The target is the P/Homo B domain-containing protein from Paenibacillus.

Target sequence: MNKKKLSAAILATAMLTLTSVASAAEVVKGNPNQQPSVSTTVSGATQEYVDIRTKVIDEAIFYPMDAILISNVTHTGSTAYKGEFTTAKGNGDQLNVWVNNKASTPVYVTISRDGTDIHSSYKLDGGAQKTFNFIQYVPEGGITGNWKVYVYNSDGSKYNLNINARQF

Starting minibinder sequence: MITINFDKIDGLYTSTLDDPGTDKIVMAPTIRDLVEFIGEWLRANRFSREDFELVKEALRRFNGDPELLELFDSYYN

Co-folded model of the target and the binder:
């Protein structure tokens, strides 16, 4: 019926929405990170840090048809990673970008949509991994845009990354 | 532990929900749409009144429209 209302409730209620757990697909080879979370100060203007507890759940029982945008790329060497792709309305409301930093030193992740940084300079420590889940909540559905994933460092260390992106 | 914020980026109202394994970034065309998403998400996941009040304060600092704050409150329960 009201698909937007129901979708939001179901996706949120399903702490294990297939999409969230798709992050778990990237984690299948290992435990979800148990790294201590870095407290994020609410940035500038009117934001503030809000610590709200949530339950960890897990596993996808069912895998819907995903559009693979970055197919588990391995990136090594001394050049920063830049990946580009387009999300199409018909391929779903959500985009997951997964980055696994297998090097011993930190990298920084910036993800842009249509030339605008949507998530900037996220510090990903050596050995850590992270999923970035984007949801475009609009009537008629669909996350759209031309996306760039930029992973760089500040110290000239060699990269050792795995990266995946999918729309669903 | 989840950190939440409110922002407007490239014409879309945006919230980042920072969770240890996953950051969720929600983008909506209006602030009311974003508030509906976040309120329903908190309700569906049974967040406490205390959590609602913390998020409401962040929303108030971002956009203190009393009508939006009332709408947000309506999702608790």

All structures and binding effects here are model predictions, so experiments might show something different.

The first trial made the replacement F47Y in a binder loop, where the phenylalanine had no consistent contact with the target. Introduced into the starting design, it produced a large loss in predicted binding. The variant could not be placed reliably on the target. Tyrosine adds only a hydroxyl group, and the starting contacts do not explain why that cost so much.

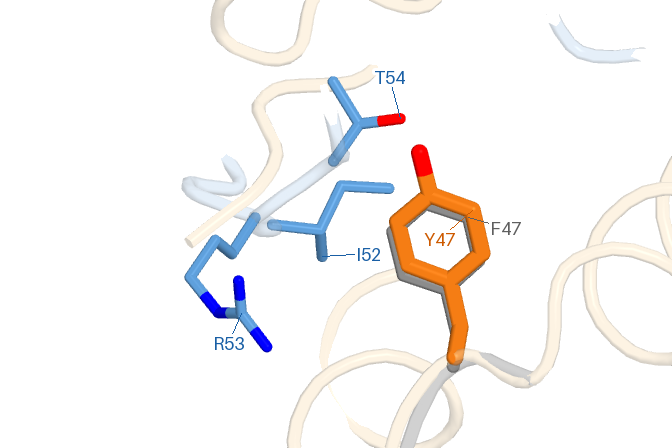
F47Y, with the old side chain in gray, the new one in orange, and target residues I52, R53 and T54 in blue. Throughout, dashed lines are the polar contacts of just the one model drawn; a bond that most other predictions lack is treated as absent in the text.

Trial 2 tested M27Y in the binder's third strand. The methionine lay against the target's R113, Q136 and I143, while its backbone paired with target residues I135 and Y137. Under M27Y, modelled binding was far worse. No dependable binding arrangement emerged, perhaps because a rigid ring cannot follow a surface that a slender, flexible methionine can.

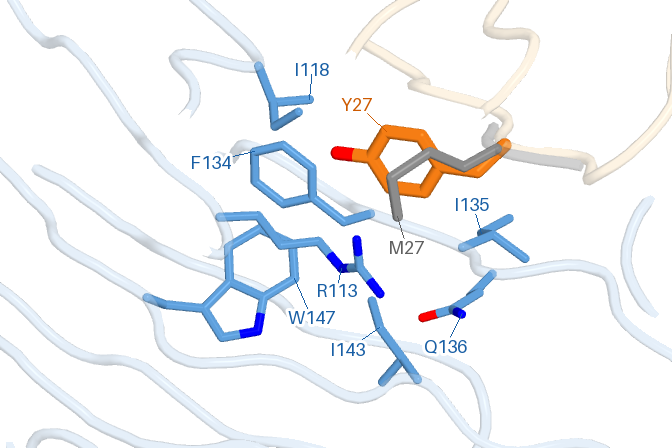
M27Y overlaid on the earlier pose, near target residues R113, Q136, I143 and W147.

Trial 3 tried M27V, exchanging the same methionine, with its contacts to the target's R113, Q136 and I143, for a smaller residue. The prediction was a major setback. Again the binder had no clear placement. Valine generally suits strands but may be too short here, and together with tyrosine it suggests that this position needs both reach and flexibility.

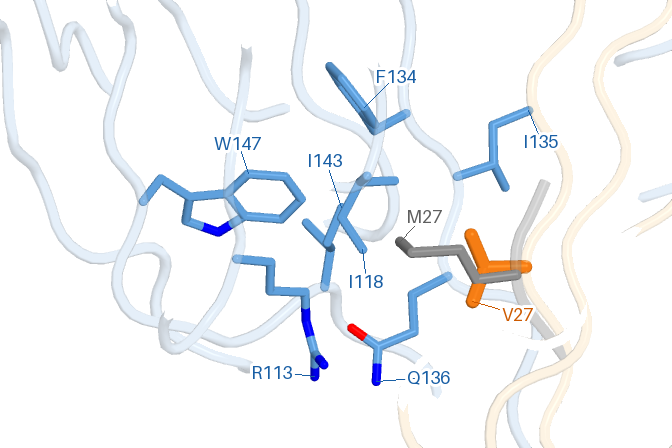
M27V overlaid on the earlier pose, with target residues including R113, Q136 and I143.

Trial 4 made D23P in the same binder strand. The aspartate hydrogen-bonded to the target's H119, rested against K130 in a salt bridge, and paired its backbone with T131 and N133. The D23P variant was predicted to be a much worse binder than the running best, still the starting design. It yielded no trustworthy complex. Proline lacks a backbone amide hydrogen, so it probably disrupted the pairing between binder and target strands.

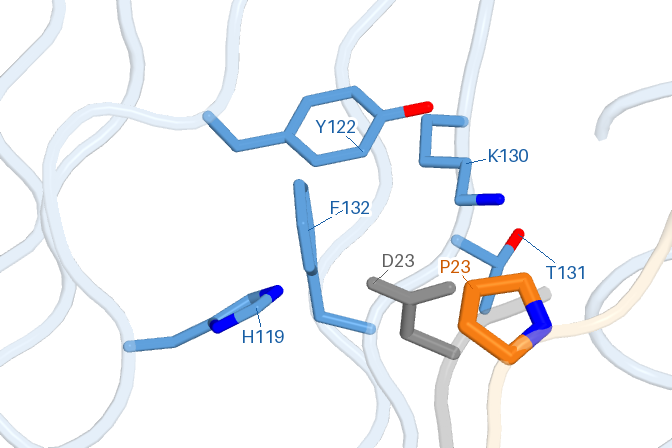
D23P overlaid on the earlier pose, beside target residues H119, K130 and T131.

Trial 5 moved to the binder's second helix with A58S, at an alanine that made no lasting target contact. The replacement produced no net change in computed binding and was not kept. The binder adopted a different pose, but serine did not engage the target either, which may be why the added hydroxyl mattered little.

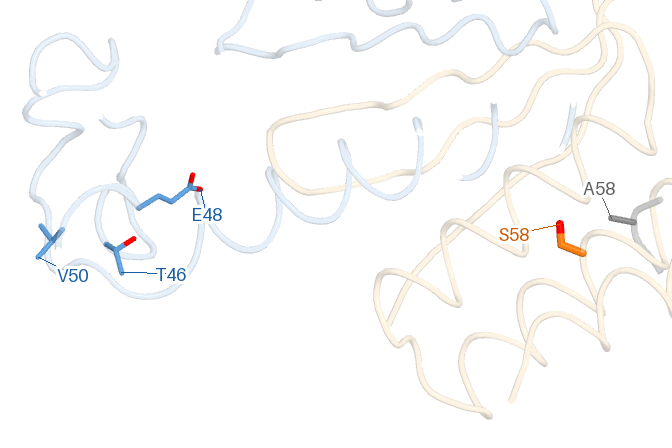
A58S, shown with target residues T46, E48 and V50.

Trial 6 introduced I25E in the binder's third strand, where isoleucine leaned on the target's F134 and shared backbone hydrogen bonds with N133 and I135. Under I25E, binding was expected to be much weaker. No convincing bound structure was found. Putting a carboxylate against a phenylalanine ring would probably give up hydrophobic packing while also stripping water from a charged group.

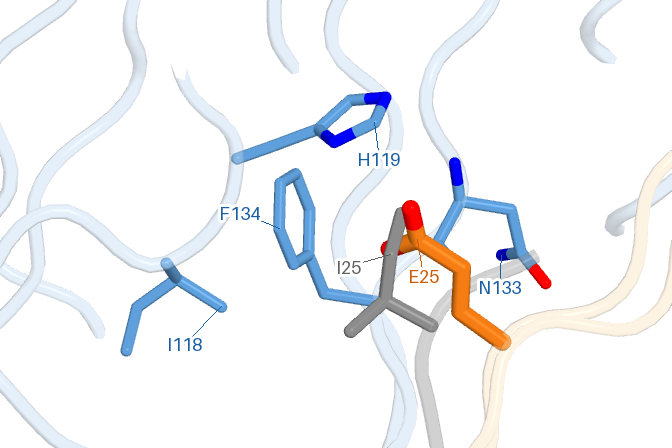
I25E overlaid on the earlier pose, among target residues I118, H119, N133 and F134.

Trial 7 tested D23V, replacing the aspartate that bonded to the target's H119 and K130. In the model this was an improvement, and the variant became the running best. In a changed pose, valine nestled against the target's H119, Y122, K130 and F132, keeping the backbone bonds to T131 and N133. Those rings and the lysine's hydrocarbon stem apparently suit a nonpolar partner better than a charged one. Unlike proline, valine also supports regular strand pairing.

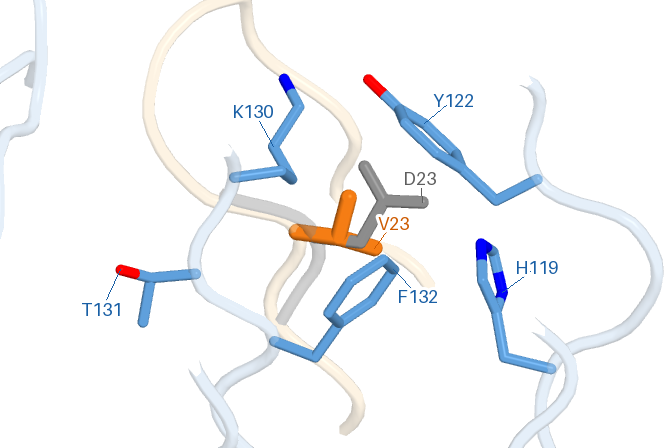
D23V among target residues H119, Y122, K130 and F132.

With D23V carried forward, trial 8 added V26I, at a third-strand valine that only grazed the target's I135 and Y137. The modelled variant looked like neither a better nor a worse binder than the running best, and was set aside. The pose shifted and isoleucine merely brushed the target's I135, so its extra carbon seems to have found little to hold.

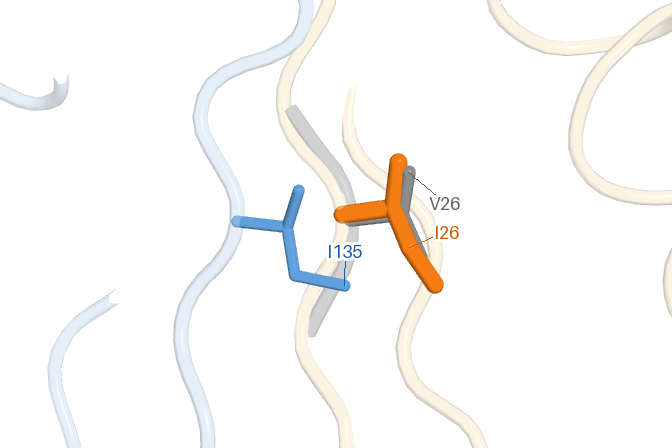
V26I next to the target's I135.

Trial 9 made F37K in the binder's first helix, where phenylalanine sat against the target's I135 and Y137. Introduced into the running best, it left predicted binding about the same and was not adopted. In a different pose, lysine retained contact with the target's Y137 but not I135. Its long chain and positive charge can both interact with an aromatic ring, which may have offset the loss.

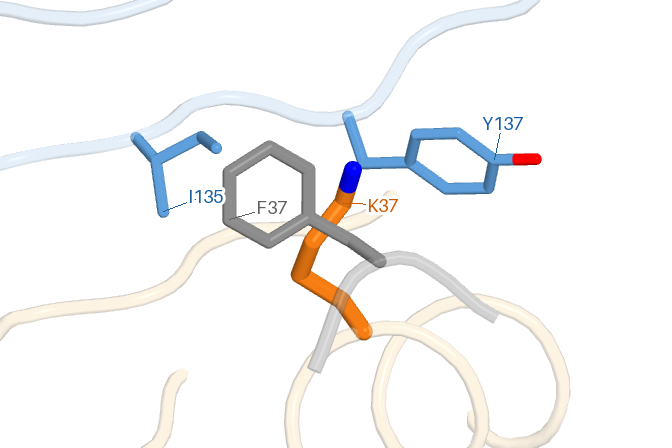
F37K alongside target residues I135 and Y137.

Trial 10 tested D19M in the binder's second strand, where the aspartate hydrogen-bonded through its backbone to the target's K130. Under D19M, computed binding was far better, and the replacement joined D23V in the running best.

Methionine kept that backbone bond as the pose shifted. Binder A28 gained contact with target Y137, and binder D10 came near the similarly charged target D114. Meanwhile, the binder's P20, T22 and K24 lost contacts with the target's K130, T131 and I135, respectively. These changes do not readily explain so large a gain.

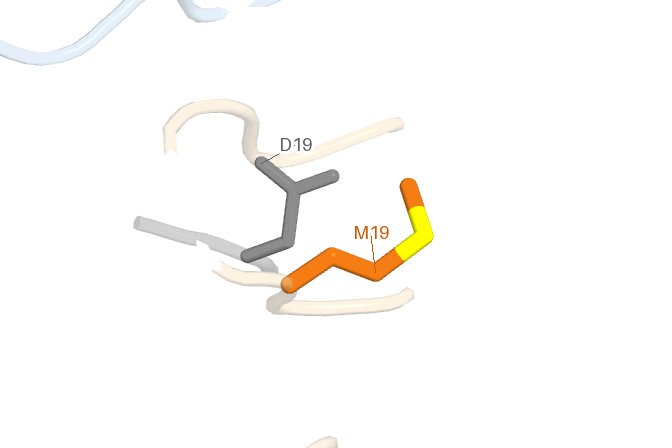
D19M, with no target residue near enough to be drawn.

Trial 11 made I25L, at the isoleucine that touched the target's F134 and paired with N133 and I135. This was a predicted setback, so isoleucine stayed. Leucine preserved those contacts in a shifted pose and also reached the target's I118, while binder M27 picked up target R113. More contacts evidently need not mean a better design. Isoleucine branches closer to the backbone, which may help it hold the strand in shape.

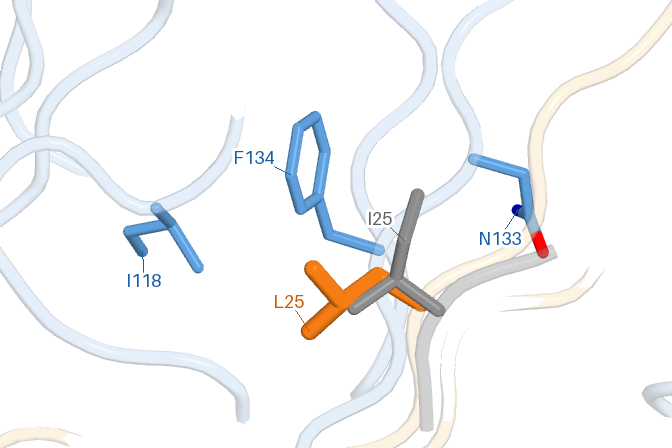
I25L with target residues I118, N133 and F134.

Trial 12 placed M1Y at the binder's N-terminus, where methionine had no stable partner on the target. In the prediction, the variant looked like a worse binder than the running best. Tyrosine lay against the target's R53, and binder residues I2, T3 and I4 formed hydrogen bonds with target residues I52, D51 and V50. However, the shift drew binder V23 away from target H119 and Y122, a loss that may have outweighed the new attachment.

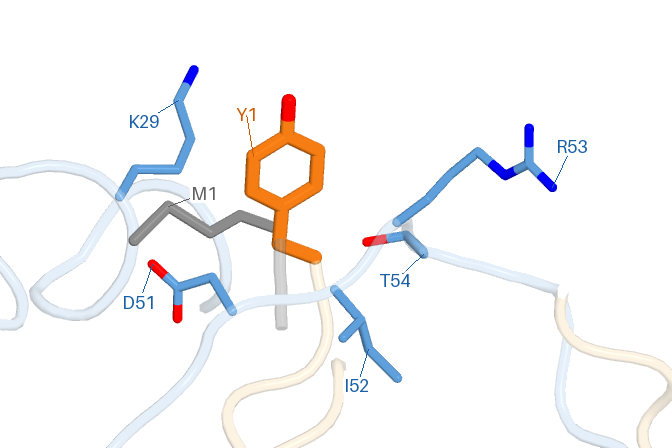
M1Y near target residues D51, I52, R53 and T54.

Trial 13 reversed a charge in the binder's first helix with E40R, at a glutamate lacking any persistent target contact. It produced no net change in expected binding, and the running best stood. Arginine only skimmed the target's Y137, while a shift in pose took binder A28 off that same ring. The position is probably too peripheral for its charge to matter much.

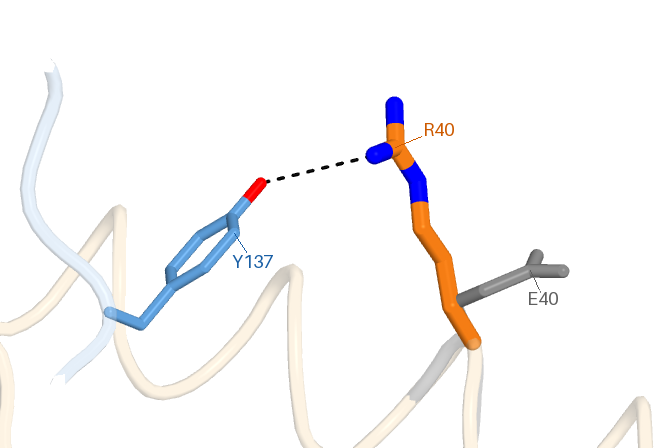
E40R beside the target's Y137.

Trial 14 tested G21D in the loop before the binder's third strand, where glycine made a backbone hydrogen bond with the target's T131. Under G21D, modelled binding was essentially unaffected, and glycine was retained. Aspartate kept the bond, and binder P20 regained its backbone bond to target K130. In this design, the loop seemed able to accommodate a short side chain without benefiting from it.

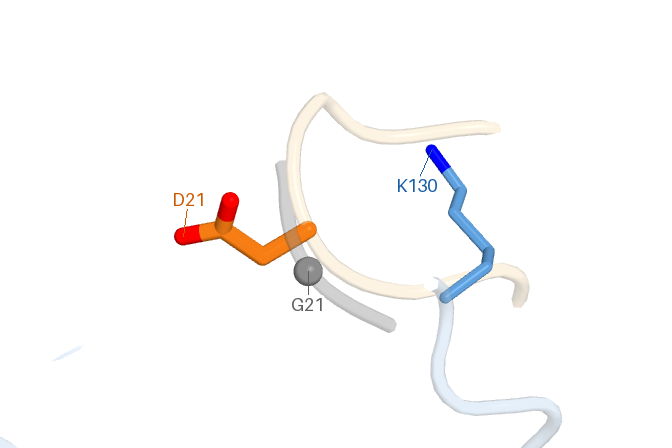
G21D with the target's K130.

Trial 15 made F37Y, at the helix phenylalanine that contacted the target's I135 and Y137. The computed result was an improvement, and F37Y was carried forward with D19M and D23V. Tyrosine kept the same partners, but the pose shifted. Binder P20 bonded to target K130, binder G21 paired with the backbone of target R53, and binder N45 met target I52. The new hydroxyl had no evident hydrogen bond to the target, so the benefit may have come from this reseating.

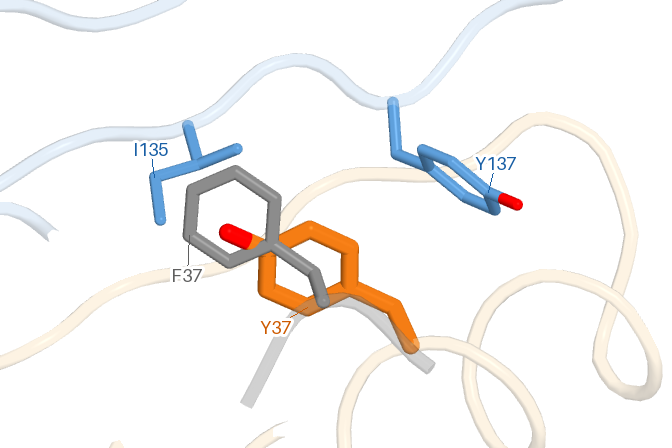
F37Y alongside target residues I135 and Y137.

Trial 16 introduced D18H in the binder's second strand, replacing an aspartate that formed a salt bridge with the target's K130. The variant was modelled as a worse binder than the running best. Histidine settled against the target's Y122 instead. The binder's I2 and M19 also lost contact with target R53, and binder P20 lost its bond to target K130. The salt bridge may therefore help position this whole region.

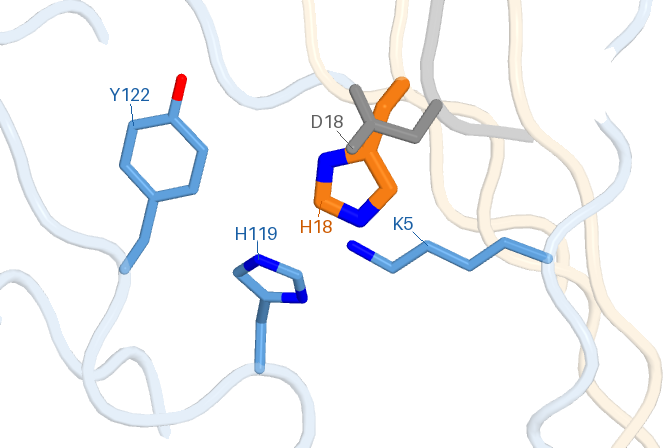
D18H with target residues K5, H119 and Y122.

Trial 17 tested L54I in the binder's second helix, where leucine did not consistently touch the target. Added to the running best, it made no overall difference to predicted binding and was left out. Isoleucine found no regular partner either. Contacts from binder I2 to target R53 and from binder D10 to target T116 disappeared, suggesting that neither is essential.

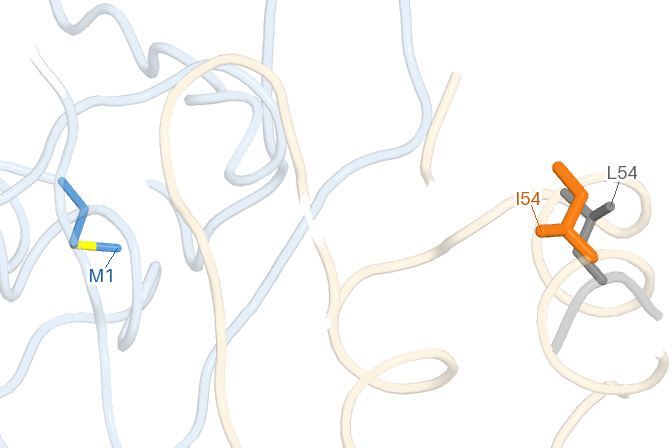
L54I, shown with the target's M1.

Trial 18 made G21E, at the loop glycine whose backbone now bonded to the target's R53 as well as T131. Under G21E, predicted binding was worse. Glutamate kept the bond to T131 but lost the one to R53. The binder's I2 and M19 also left target R53, and binder N45 left target I52. A side chain may interfere once the loop lies against R53. The neutral G21D trial preceded that backbone contact, so either the background or the side chain's length could explain the difference.

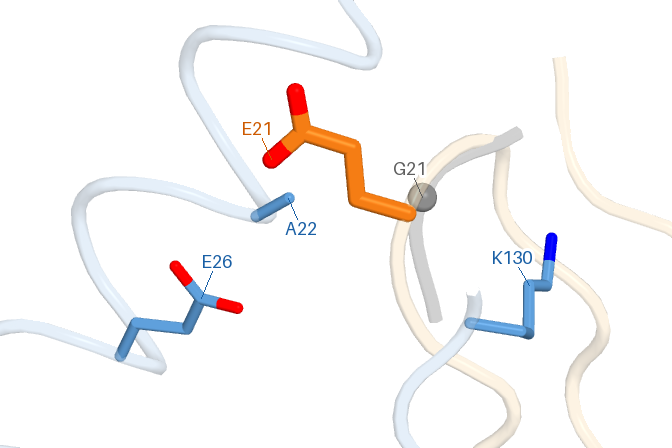
G21E with target residues A22, E26 and K130.

The best design overall was D19M/D23V/F37Y, predicted to bind far better than the start, with a confidently modelled interface.

Its sequence: MITINFDKIDGLYTSTLDMPGTVKIVMAPTIRDLVEYIGEWLRANRFSREDFELVKEALRRFNGDPELLELFDSYYN

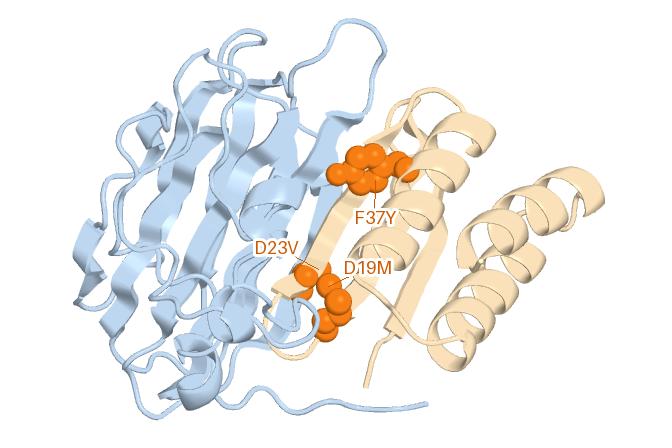
The whole final complex, with the target in pale blue, the binder in pale orange, and side chains that differ from the start as orange spheres.

For this target, the predictions favor a binder that lays a strand alongside target residues T131 to Y137, with backbone hydrogen bonds from binder positions 21, 23, 25 and 27. The side chains that pack along that strand should be nonpolar and closely fitted. Valine at 23 suits the patch formed by the target's H119, Y122, K130 and F132, isoleucine at 25 suits F134, and a flexible methionine at 27 reaches Q136 and I143.

Around that strand, the favored binder has aspartate at 18 to pair with target K130, methionine at 19, which in the final model rested on target R53, and tyrosine at 37 against target I135 and Y137. Glycine is the safest choice at 21, as is phenylalanine at 47, which ended up against target I52 and R53. The replacements tried at binder positions 26, 40, 54 and 58 made little predicted difference.

The predictions argue most strongly against proline at binder position 23, glutamate at 25, tyrosine or valine at 27, and tyrosine at 47. They also disfavor I25L, D18H, G21E and M1Y. Several of those made new contacts, so an added contact is best judged by whether the paired strand, its close-fitting side chains and the neighboring salt bridge all remain in place.